# Interface chemistry of a minibinder for a 2'-5' RNA ligase superfamily protein

The target is a 2'-5' RNA ligase superfamily protein from Intrasporangiaceae. Its site combines strands, loops and a short helical stretch, with several aromatic side chains. The binder is a helical minibinder of 64 residues.

Target sequence: MAHTVLYLPVPGLEPYIRWRHEVEGPEWLSPDEDHVHAHLTVLGPFVPEPELTPQVHADLAAVFADAEPFTFTLEEVRVFPSGLVYLHPEPAEPFTRLTDAVTARFPDHLPYAGEFAPVPHLSLCALGPERDLDVVRAELASALPVQTVAEEVWLVRYEEHGTRRLRRYPLGRGHEGGRSCALTG

Starting binder sequence: MRKFTIESLKDQLKDIIDHASGPEMQQLLEEFLLALDMAYINTDDEEFKRDVRELMKEANKYRR

This is the structural model for those sequences.
Amino acid sequence: MAHTVLYLPVPGLEPYIRWRHEVEGPEWLSPDEDHVHAHLTVLGPFVPEPELTPQVHADLAAVFADAEPFTFTLEEVRVFPSGLVYLHPEPAEPFTRLTDAVTARFPDHLPYAGEFAPVPHLSLCALGPERDLDVVRAELASALPVQTVAEEVWLVRYEEHGTRRLRRYPLGRGHEGGRSCALTG
Amino acid sequence: MRKFTIESLKDQLKDIIDHASGPEMQQLLEEFLLALDMAYINTDDEEFKRDVRELMKEANKYRR
């Protein structure tokens, strides 16, 4: 049963995440050349592919066109109680605003059924017998910090045999089709 | 929508295992484990926290 996700790619960390997956098992790697394993999820699961009408795509484009691109830094390695190890983005608030903007337009897709605020994060791996937090920090020492600009969100379909990028949505008005918007000053 | 009880969380895990596989299942399991993390953090009920921890262990068996 396929499902879709909205995520923000961070290609600068893709070499580490791909290496991690290769070590732990290649079945974690998507065969899709466009997939970026190093990403921050904005919202998932999202609207299933059969329900992705042209109006849904237009609504998403409008939501993201109203969002400003922003700079963020990934440096701090943290762990959730389940053992999921992740990078905390600083500032985190713009990611929360992206999720909120999407769910305001698509209220049937509230994260955690609205019971908990999402925690923005870039997943790295899970803790294991030979992999504690100090090991993960050492593995990432030469790759961190990563400072980059959030410029677009991707809609991706996850399915049994892989992933497929369905659409890219630039942040900001300058990316609406046909160069129609005045630039903000 | 499902409430955050042990029974509803068990049903959610069963649905993932029964109906997903490959990269899709792995993404759904990560999302599910994050939901368990939020449920764990937001309670002082030690029996519920213990039950959630057991469910985390079960879900982690299907992560690769």
């Amino acid at each position: 049963m396929a499902h879709t996700v909205l995520y923000l790619p961070v290609p600068g960390l893709e070499p580490y995440i791909r290496w991690r997956h290769e070590v732990e098992g290649p079945e974690w790697l998507s065969p899709d050349e466009d997939h970026v394993h190093a990403h921050l999820t904005v919202l998932g699961p999202f609207v299933p592919e059969p329900e992705l009408t042209p109006q849904v795509h237009a609504d998403l484009a409008a939501v993201f066109a109203d969002a400003e691109p922003f700079t963020f830094t990934l440096e701090e390695v943290r762990v959730f109680p389940s053992g999921l190890v992740y990078l905390h983005p600083e500032p985190a608030e713009p990611f929360t605003r992206l999720t909120d903007a999407v769910t305001a337009r698509f209220p049937d897709h509230l994260p955690y059924a609205g019971e908990f605020a999402p925690v923005p994060h870039l997943s790295l791996c899970a803790l294991g017998p030979e992999r504690d937090l100090d090991v993960v920090r050492a593995e990432l020492a030469s790759a961190l910090p990563v400072q980059t600009v959030a410029e677009e969100v991707w809609l991706v379909r996850y399915e049994e045999h892989g992933t497929r990028r369905l659409r890219r949505y630039p942040l900001g008005r300058g990316h609406e089709g046909g160069r129609s918007c005045a630039l903000t000053g | 929508m499902r409430k955050f009880t042990i029974e509803s969380l068990k049903d959610q895990l069963k649905d993932i295992i029964d109906h997903a596989s490959g990269p899709e299942m792995q993404q759904l399991l990560e999302e599910f484990l994050l939901a368990l993390d939020m449920a764990y953090i937001n309670t002082d009920d030690e029996e519920f926290k213990r039950d959630v921890r057991e469910l985390m262990k079960e879900a982690n068996k299907y992560r690769r």

Every structure and binding outcome described here is predicted by computation, not measured. Each trial makes replacements in the current lead, the best binder so far.

At the start, binder helix 2 supplies most of the interface, lying against target Phe80, Pro81, Ser82, Tyr112 and Phe116. Helix 3 also meets target Pro81 and Ser82.

## The face of helix 2

Trial 1, M38Q/A39F, leaves predicted binding essentially unchanged, and the starting design remains the current lead. Binder Met38 rests against target Phe80, Tyr112, Phe116 and Val119, whereas the more polar glutamine retains only Tyr112 and Phe116. Binder position 39 meets target Phe116 as either alanine or phenylalanine, so the added ring finds no new partner.

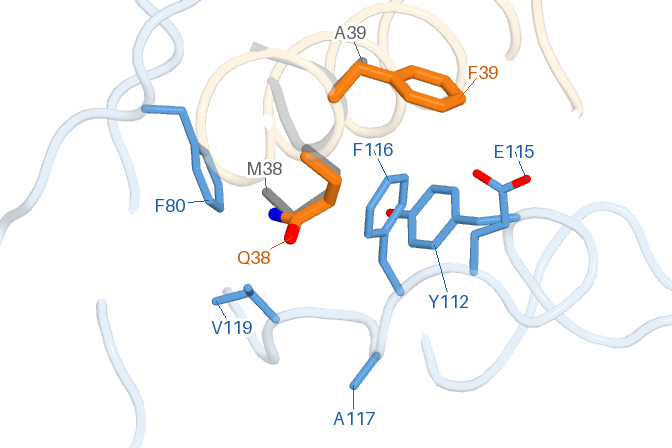
M38Q/A39F, with old side chains in gray, new ones in orange and target residues, including Phe80, Tyr112 and Phe116, in blue. Only one of the repeated predictions is pictured each time, with dashes for its possible hydrogen bonds; a bond that most other predictions lack is treated as absent in the text.

Trial 2, E31A/L34A, gives a poorer predicted binder and is discarded. Binder Leu34 fits against target Phe80, Leu84 and His121, while alanine only grazes target Tyr112. Binder Glu31 has just a faint contact with target His3 to lose. Reduced hydrophobic packing at position 34 is the likelier cause, although the replacements are not tested separately.

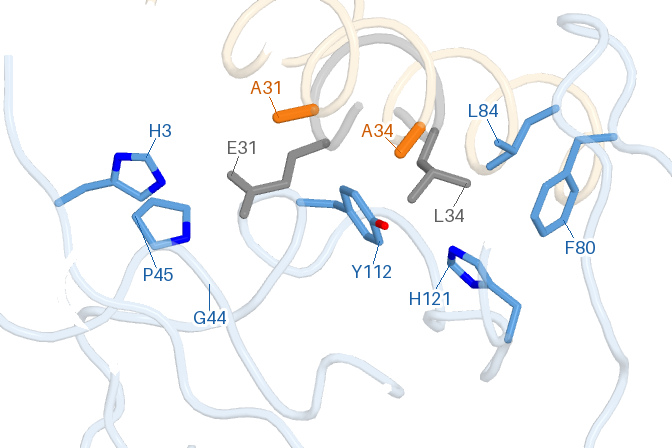
E31A/L34A with target His3, Phe80, Leu84, Tyr112 and His121.

In trial 3, E30N/R64V is neither a better nor a poorer predicted binder, and is not kept. Binder Glu30 brushes target Leu84 and Ser123, and asparagine brushes target Trp28 instead. The binder's terminal residue loses its own slight touch on Trp28. Such marginal contacts probably contribute little.

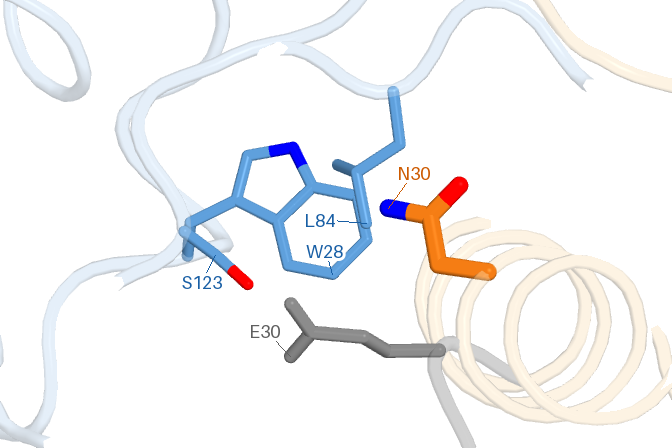
E30N with target Trp28, Leu84 and Ser123.

Trial 4, H19W/D37I, produces a far poorer predicted binder and is dropped. In the current lead, binder Asp37 lies against target Phe80, Pro81 and Ser82, hydrogen bonding to the serine's backbone and side chain. Binder His19, in helix 1, has no stable contact. The variant cannot be placed reliably on the target, so its contacts are unknown. Isoleucine's side chain cannot form hydrogen bonds, a plausible explanation, but the bulky tryptophan may also contribute.

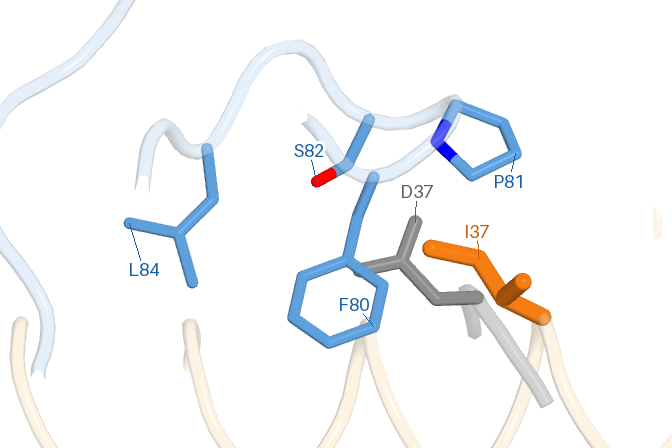
D37I with target Phe80, Pro81, Ser82 and Leu84.

## The ends of helix 2 and neighbouring positions

With E24D/L34F, trial 5 matches the current lead in predicted binding and does not displace it. Binder Glu24, at the start of helix 2, touches target Met1 and hydrogen bonds to its backbone; the shorter aspartate sits against target Glu159 instead. Binder Phe34 keeps target Phe80 and His121 but not Leu84, suggesting room for a ring without an evident benefit.

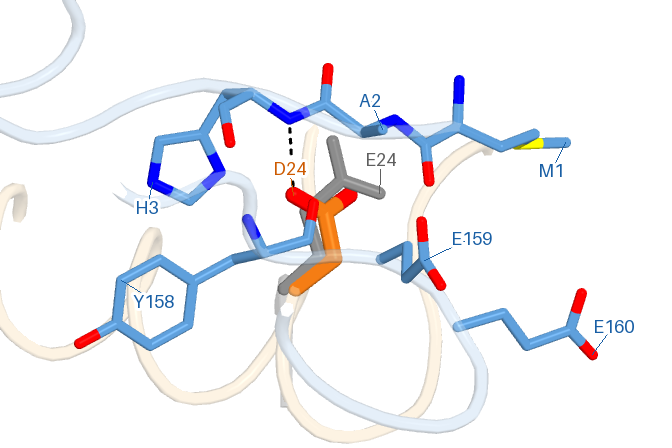
E24D with target Met1, Tyr158, Glu159 and Glu160.

Trial 6, R2F/I41V, yields a comparable predicted binder and is set aside. Binder loop position 2 gives up a faint contact with target Glu115. Shortening binder Ile41 to valine, late in helix 2, loosens its packing against target Pro81, a loss the interface appears to tolerate.

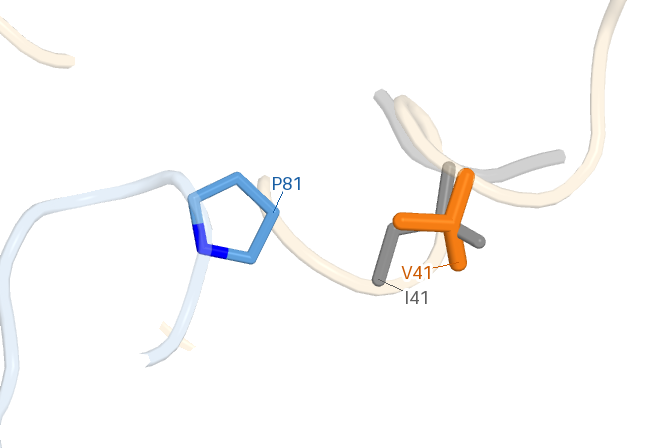
I41V with target Pro81.

Predicted binding holds level in trial 7, H19N/Q27H, so the current lead stands. Neither histidine nor asparagine at binder position 19 engages the target steadily. Binder Gln27 skims target His3, while its histidine replacement leans on target Trp28, with no apparent net gain.

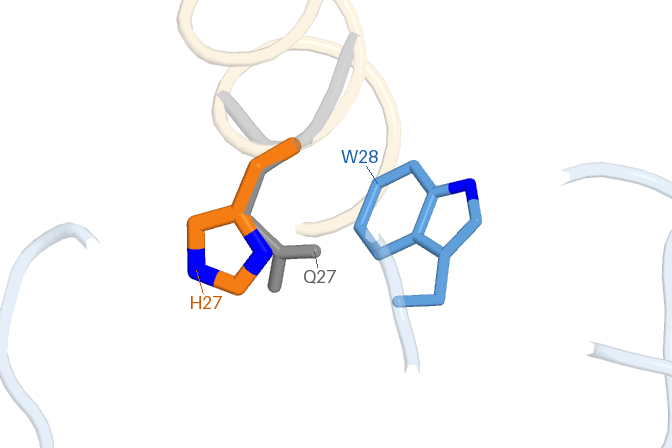
Q27H with target Trp28, the old binder superposed on the new pose.

Trial 8, L28W/R53Y, makes no appreciable difference to predicted binding and is not retained. Binder Leu28 has no persistent partner, and tryptophan only just reaches target Met1. In helix 3, binder Arg53 donates a hydrogen bond to the backbone of target Pro81, which tyrosine merely brushes. That bond seems dispensable in this pairing.

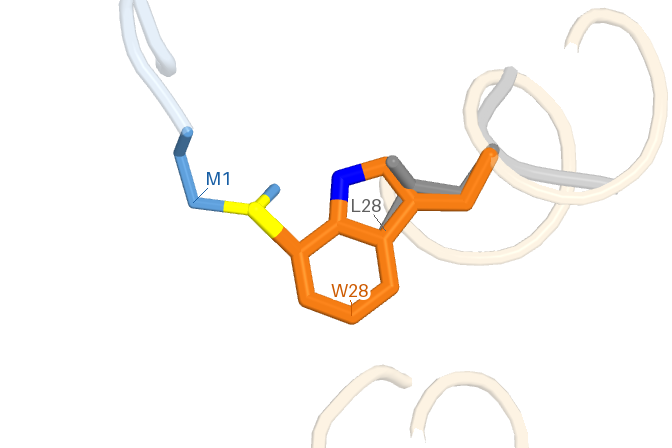
L28W with target Met1, the old binder superposed on the new pose.

## The aromatic patch and adjoining loops

Trial 9, M25Q/L34V, is a better predicted binder and becomes the current lead. Binder position 25 has no steady target contact before or after. Binder Val34 keeps target His121 but loses leucine's packing against Phe80 and Leu84, while binder Asp15 and His19 gain contacts with target Met1.

The local contacts alone do not explain the gain. Valine may let the binder settle differently while retaining hydrophobic bulk that alanine lacks, or glutamine may suit position 25 better. Neither replacement can be credited alone.

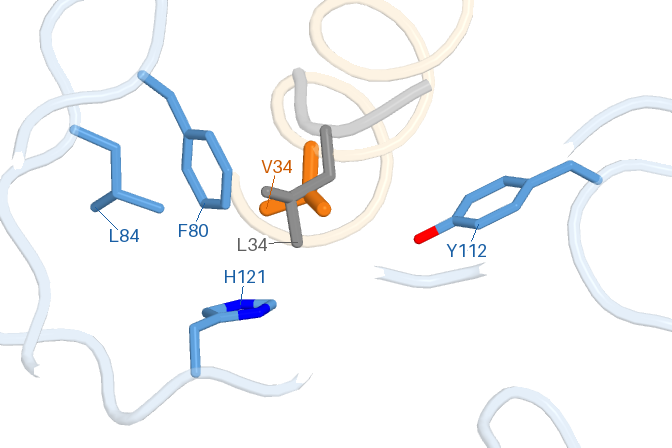
L34V with target Phe80, Leu84, Tyr112 and His121.

In trial 10, A20F/M38V is about as good a predicted binder as the current lead, which stays. Binder loop position 20 touches target Met1 with either side chain. Binder Val38 preserves methionine's contacts with target Tyr112, Phe116 and Val119, but falls short of Phe80. Binder Asp15 and His19 lose their hold on target Met1 without an overall penalty.

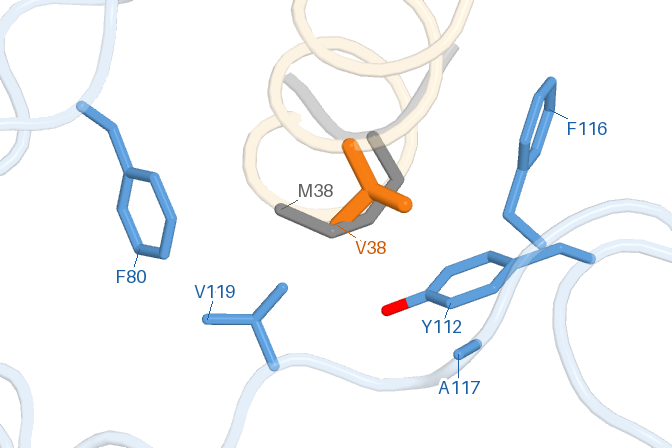
M38V with target Phe80, Tyr112, Phe116 and Val119.

Trial 11, Y40L/M56Q, gives a much poorer predicted binder and is rejected. Binder position 40 still meets target Pro81 as leucine. Binder Met56 in helix 3 covers target Pro81 and Ser82, but glutamine keeps only the serine. Elsewhere, binder Leu33 loses target Ser82, binder Asp15 and His19 lose packing against target Met1, and binder Ile41 gains target Phe80. A polar amide may be a poor substitute for methionine beside the nonpolar proline ring, though this trial cannot separate the two replacements.

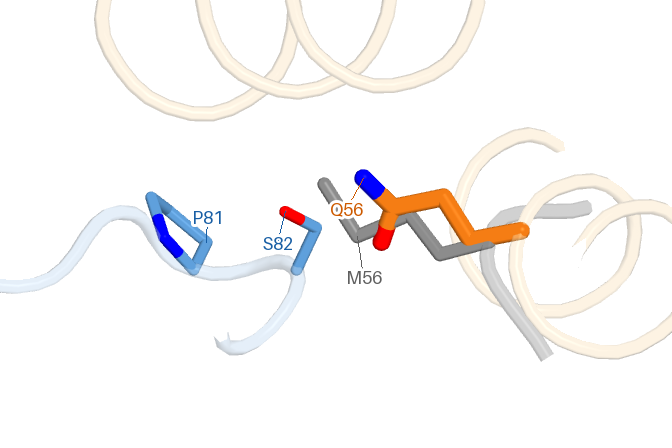
M56Q with target Pro81 and Ser82.

Trial 12, F4L/D15S, results in an equivalent predicted binder and is not carried forward. Binder Phe4, in the N-terminal loop, lies against target Tyr112, Glu115 and Phe116. Leucine keeps both aromatic partners, adds target Ala113 and forms a backbone hydrogen bond to target Glu115, so a ring seems unnecessary here. Binder position 15 leaves target Met1, and binder Glu24 loses its hydrogen bond to that residue.

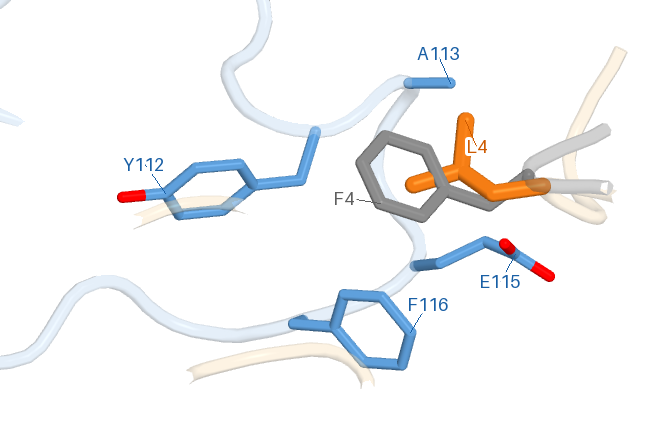
F4L with target Tyr112, Ala113, Glu115 and Phe116.

For H19N/M38L in trial 13, predicted binding is about the same, and the current lead is unchanged. Binder His19 has packing and a backbone hydrogen bond with target Met1, which asparagine scarcely touches. Binder Leu38 retains target Tyr112 and Phe116 while losing Phe80 and Val119. As with glutamine and valine, giving up methionine's wider reach appears to cost little.

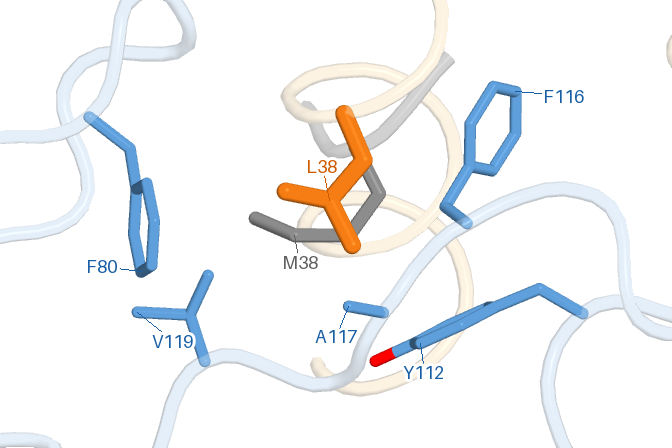
M38L with target Phe80, Tyr112, Phe116 and Val119.

## The rim of the site

Trial 14, S21K/E24A, yields a better predicted binder, which takes over as the current lead. Binder loop residue Ser21 hydrogen bonds to target Glu160, whereas lysine lies against it. Binder Ala24 gives up glutamate's contacts with target Met1 and Ala2, keeps target Tyr158 and Glu159, and gains a backbone-to-backbone hydrogen bond with Glu159. Binder Gln26 now meets target Glu27, and binder Gln27 hydrogen bonds to target His3 and touches Val5. Binder Asp15 and His19 lose packing against target Met1.

Removing a negative charge and adding a positive one plausibly suits this acidic edge, and alanine may let the backbones approach. The share due to each replacement is unknown.

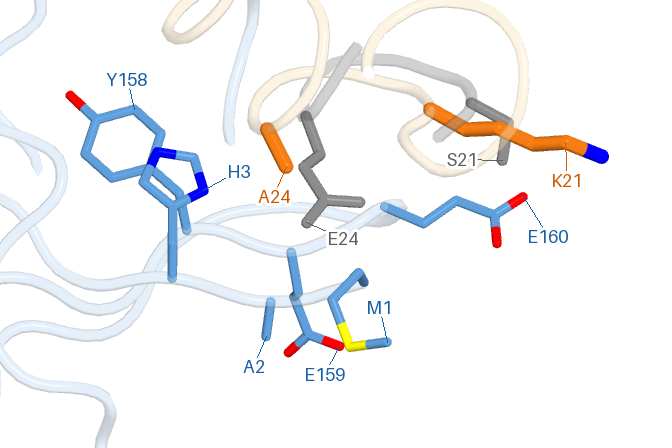
S21K/E24A with target Met1, His3, Tyr158, Glu159 and Glu160.

Trial 15, Y40L/R63E, is on a par with the current lead as a predicted binder and is not adopted. Binder Leu40 only grazes target Pro81, where tyrosine packs. Binder Arg63 in helix 3 skims target Trp28, Leu84 and Ala126, and glutamate skims Trp28 alone. Binder Arg64 gains packing against that tryptophan, while binder Gln26, Glu30 and Val34 lose packing against target Glu27, Trp28 and Tyr112, respectively. Tolerance of Y40L here points to M56Q as the main liability in trial 11, although the backgrounds differ.

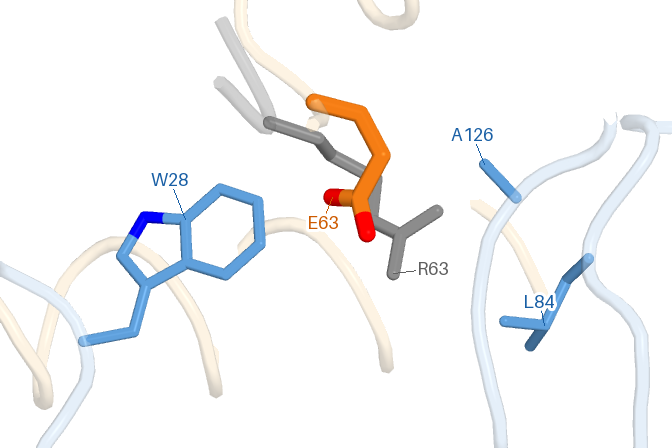
R63E with target Trp28, Leu84 and Ala126.

## The whole interface

The best design overall comes from trial 14 and carries S21K/E24A/M25Q/L34V. It is a far better predicted binder than the starting design, and its interface is modelled with confidence.

Final binder sequence: MRKFTIESLKDQLKDIIDHAKGPAQQQLLEEFLVALDMAYINTDDEEFKRDVRELMKEANKYRR

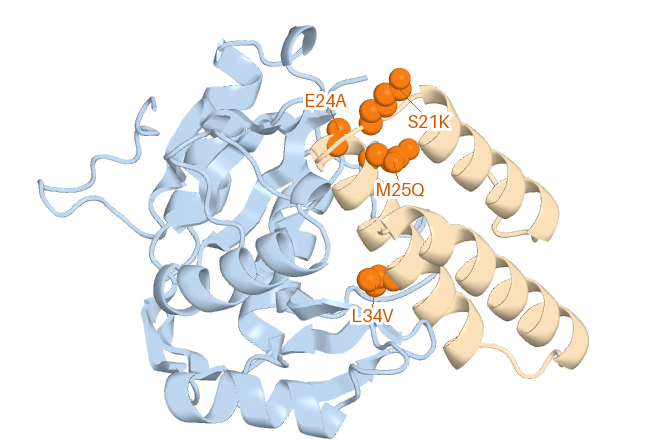
The final complex, with the target in pale blue, the binder in pale orange and side chains that differ from the start as orange spheres.

The predictions favor a binder that surrounds target Phe80, Pro81 and Ser82 with both polar and nonpolar groups. Binder position 37 appears to need a hydrogen-bond acceptor such as aspartate for the serine, and position 56 a hydrophobic side chain such as methionine for the proline. At binder position 34 they favor moderate hydrophobic bulk: valine ultimately contacts target Phe80, Tyr112 and His121. Binder positions 4 and 38 cover target Tyr112 and Phe116 and accept some variety. Near target Glu159 and Glu160, the favored combination is a small neutral residue at binder position 24 with lysine at 21.

Because all replacements come in pairs, these assignments are inferences. The predictions argue against a nonpolar residue at binder position 37, a polar one at 56 and truncation to alanine at 34, and they show no advantage from adding aromatic rings at positions 2, 20, 28 or 39.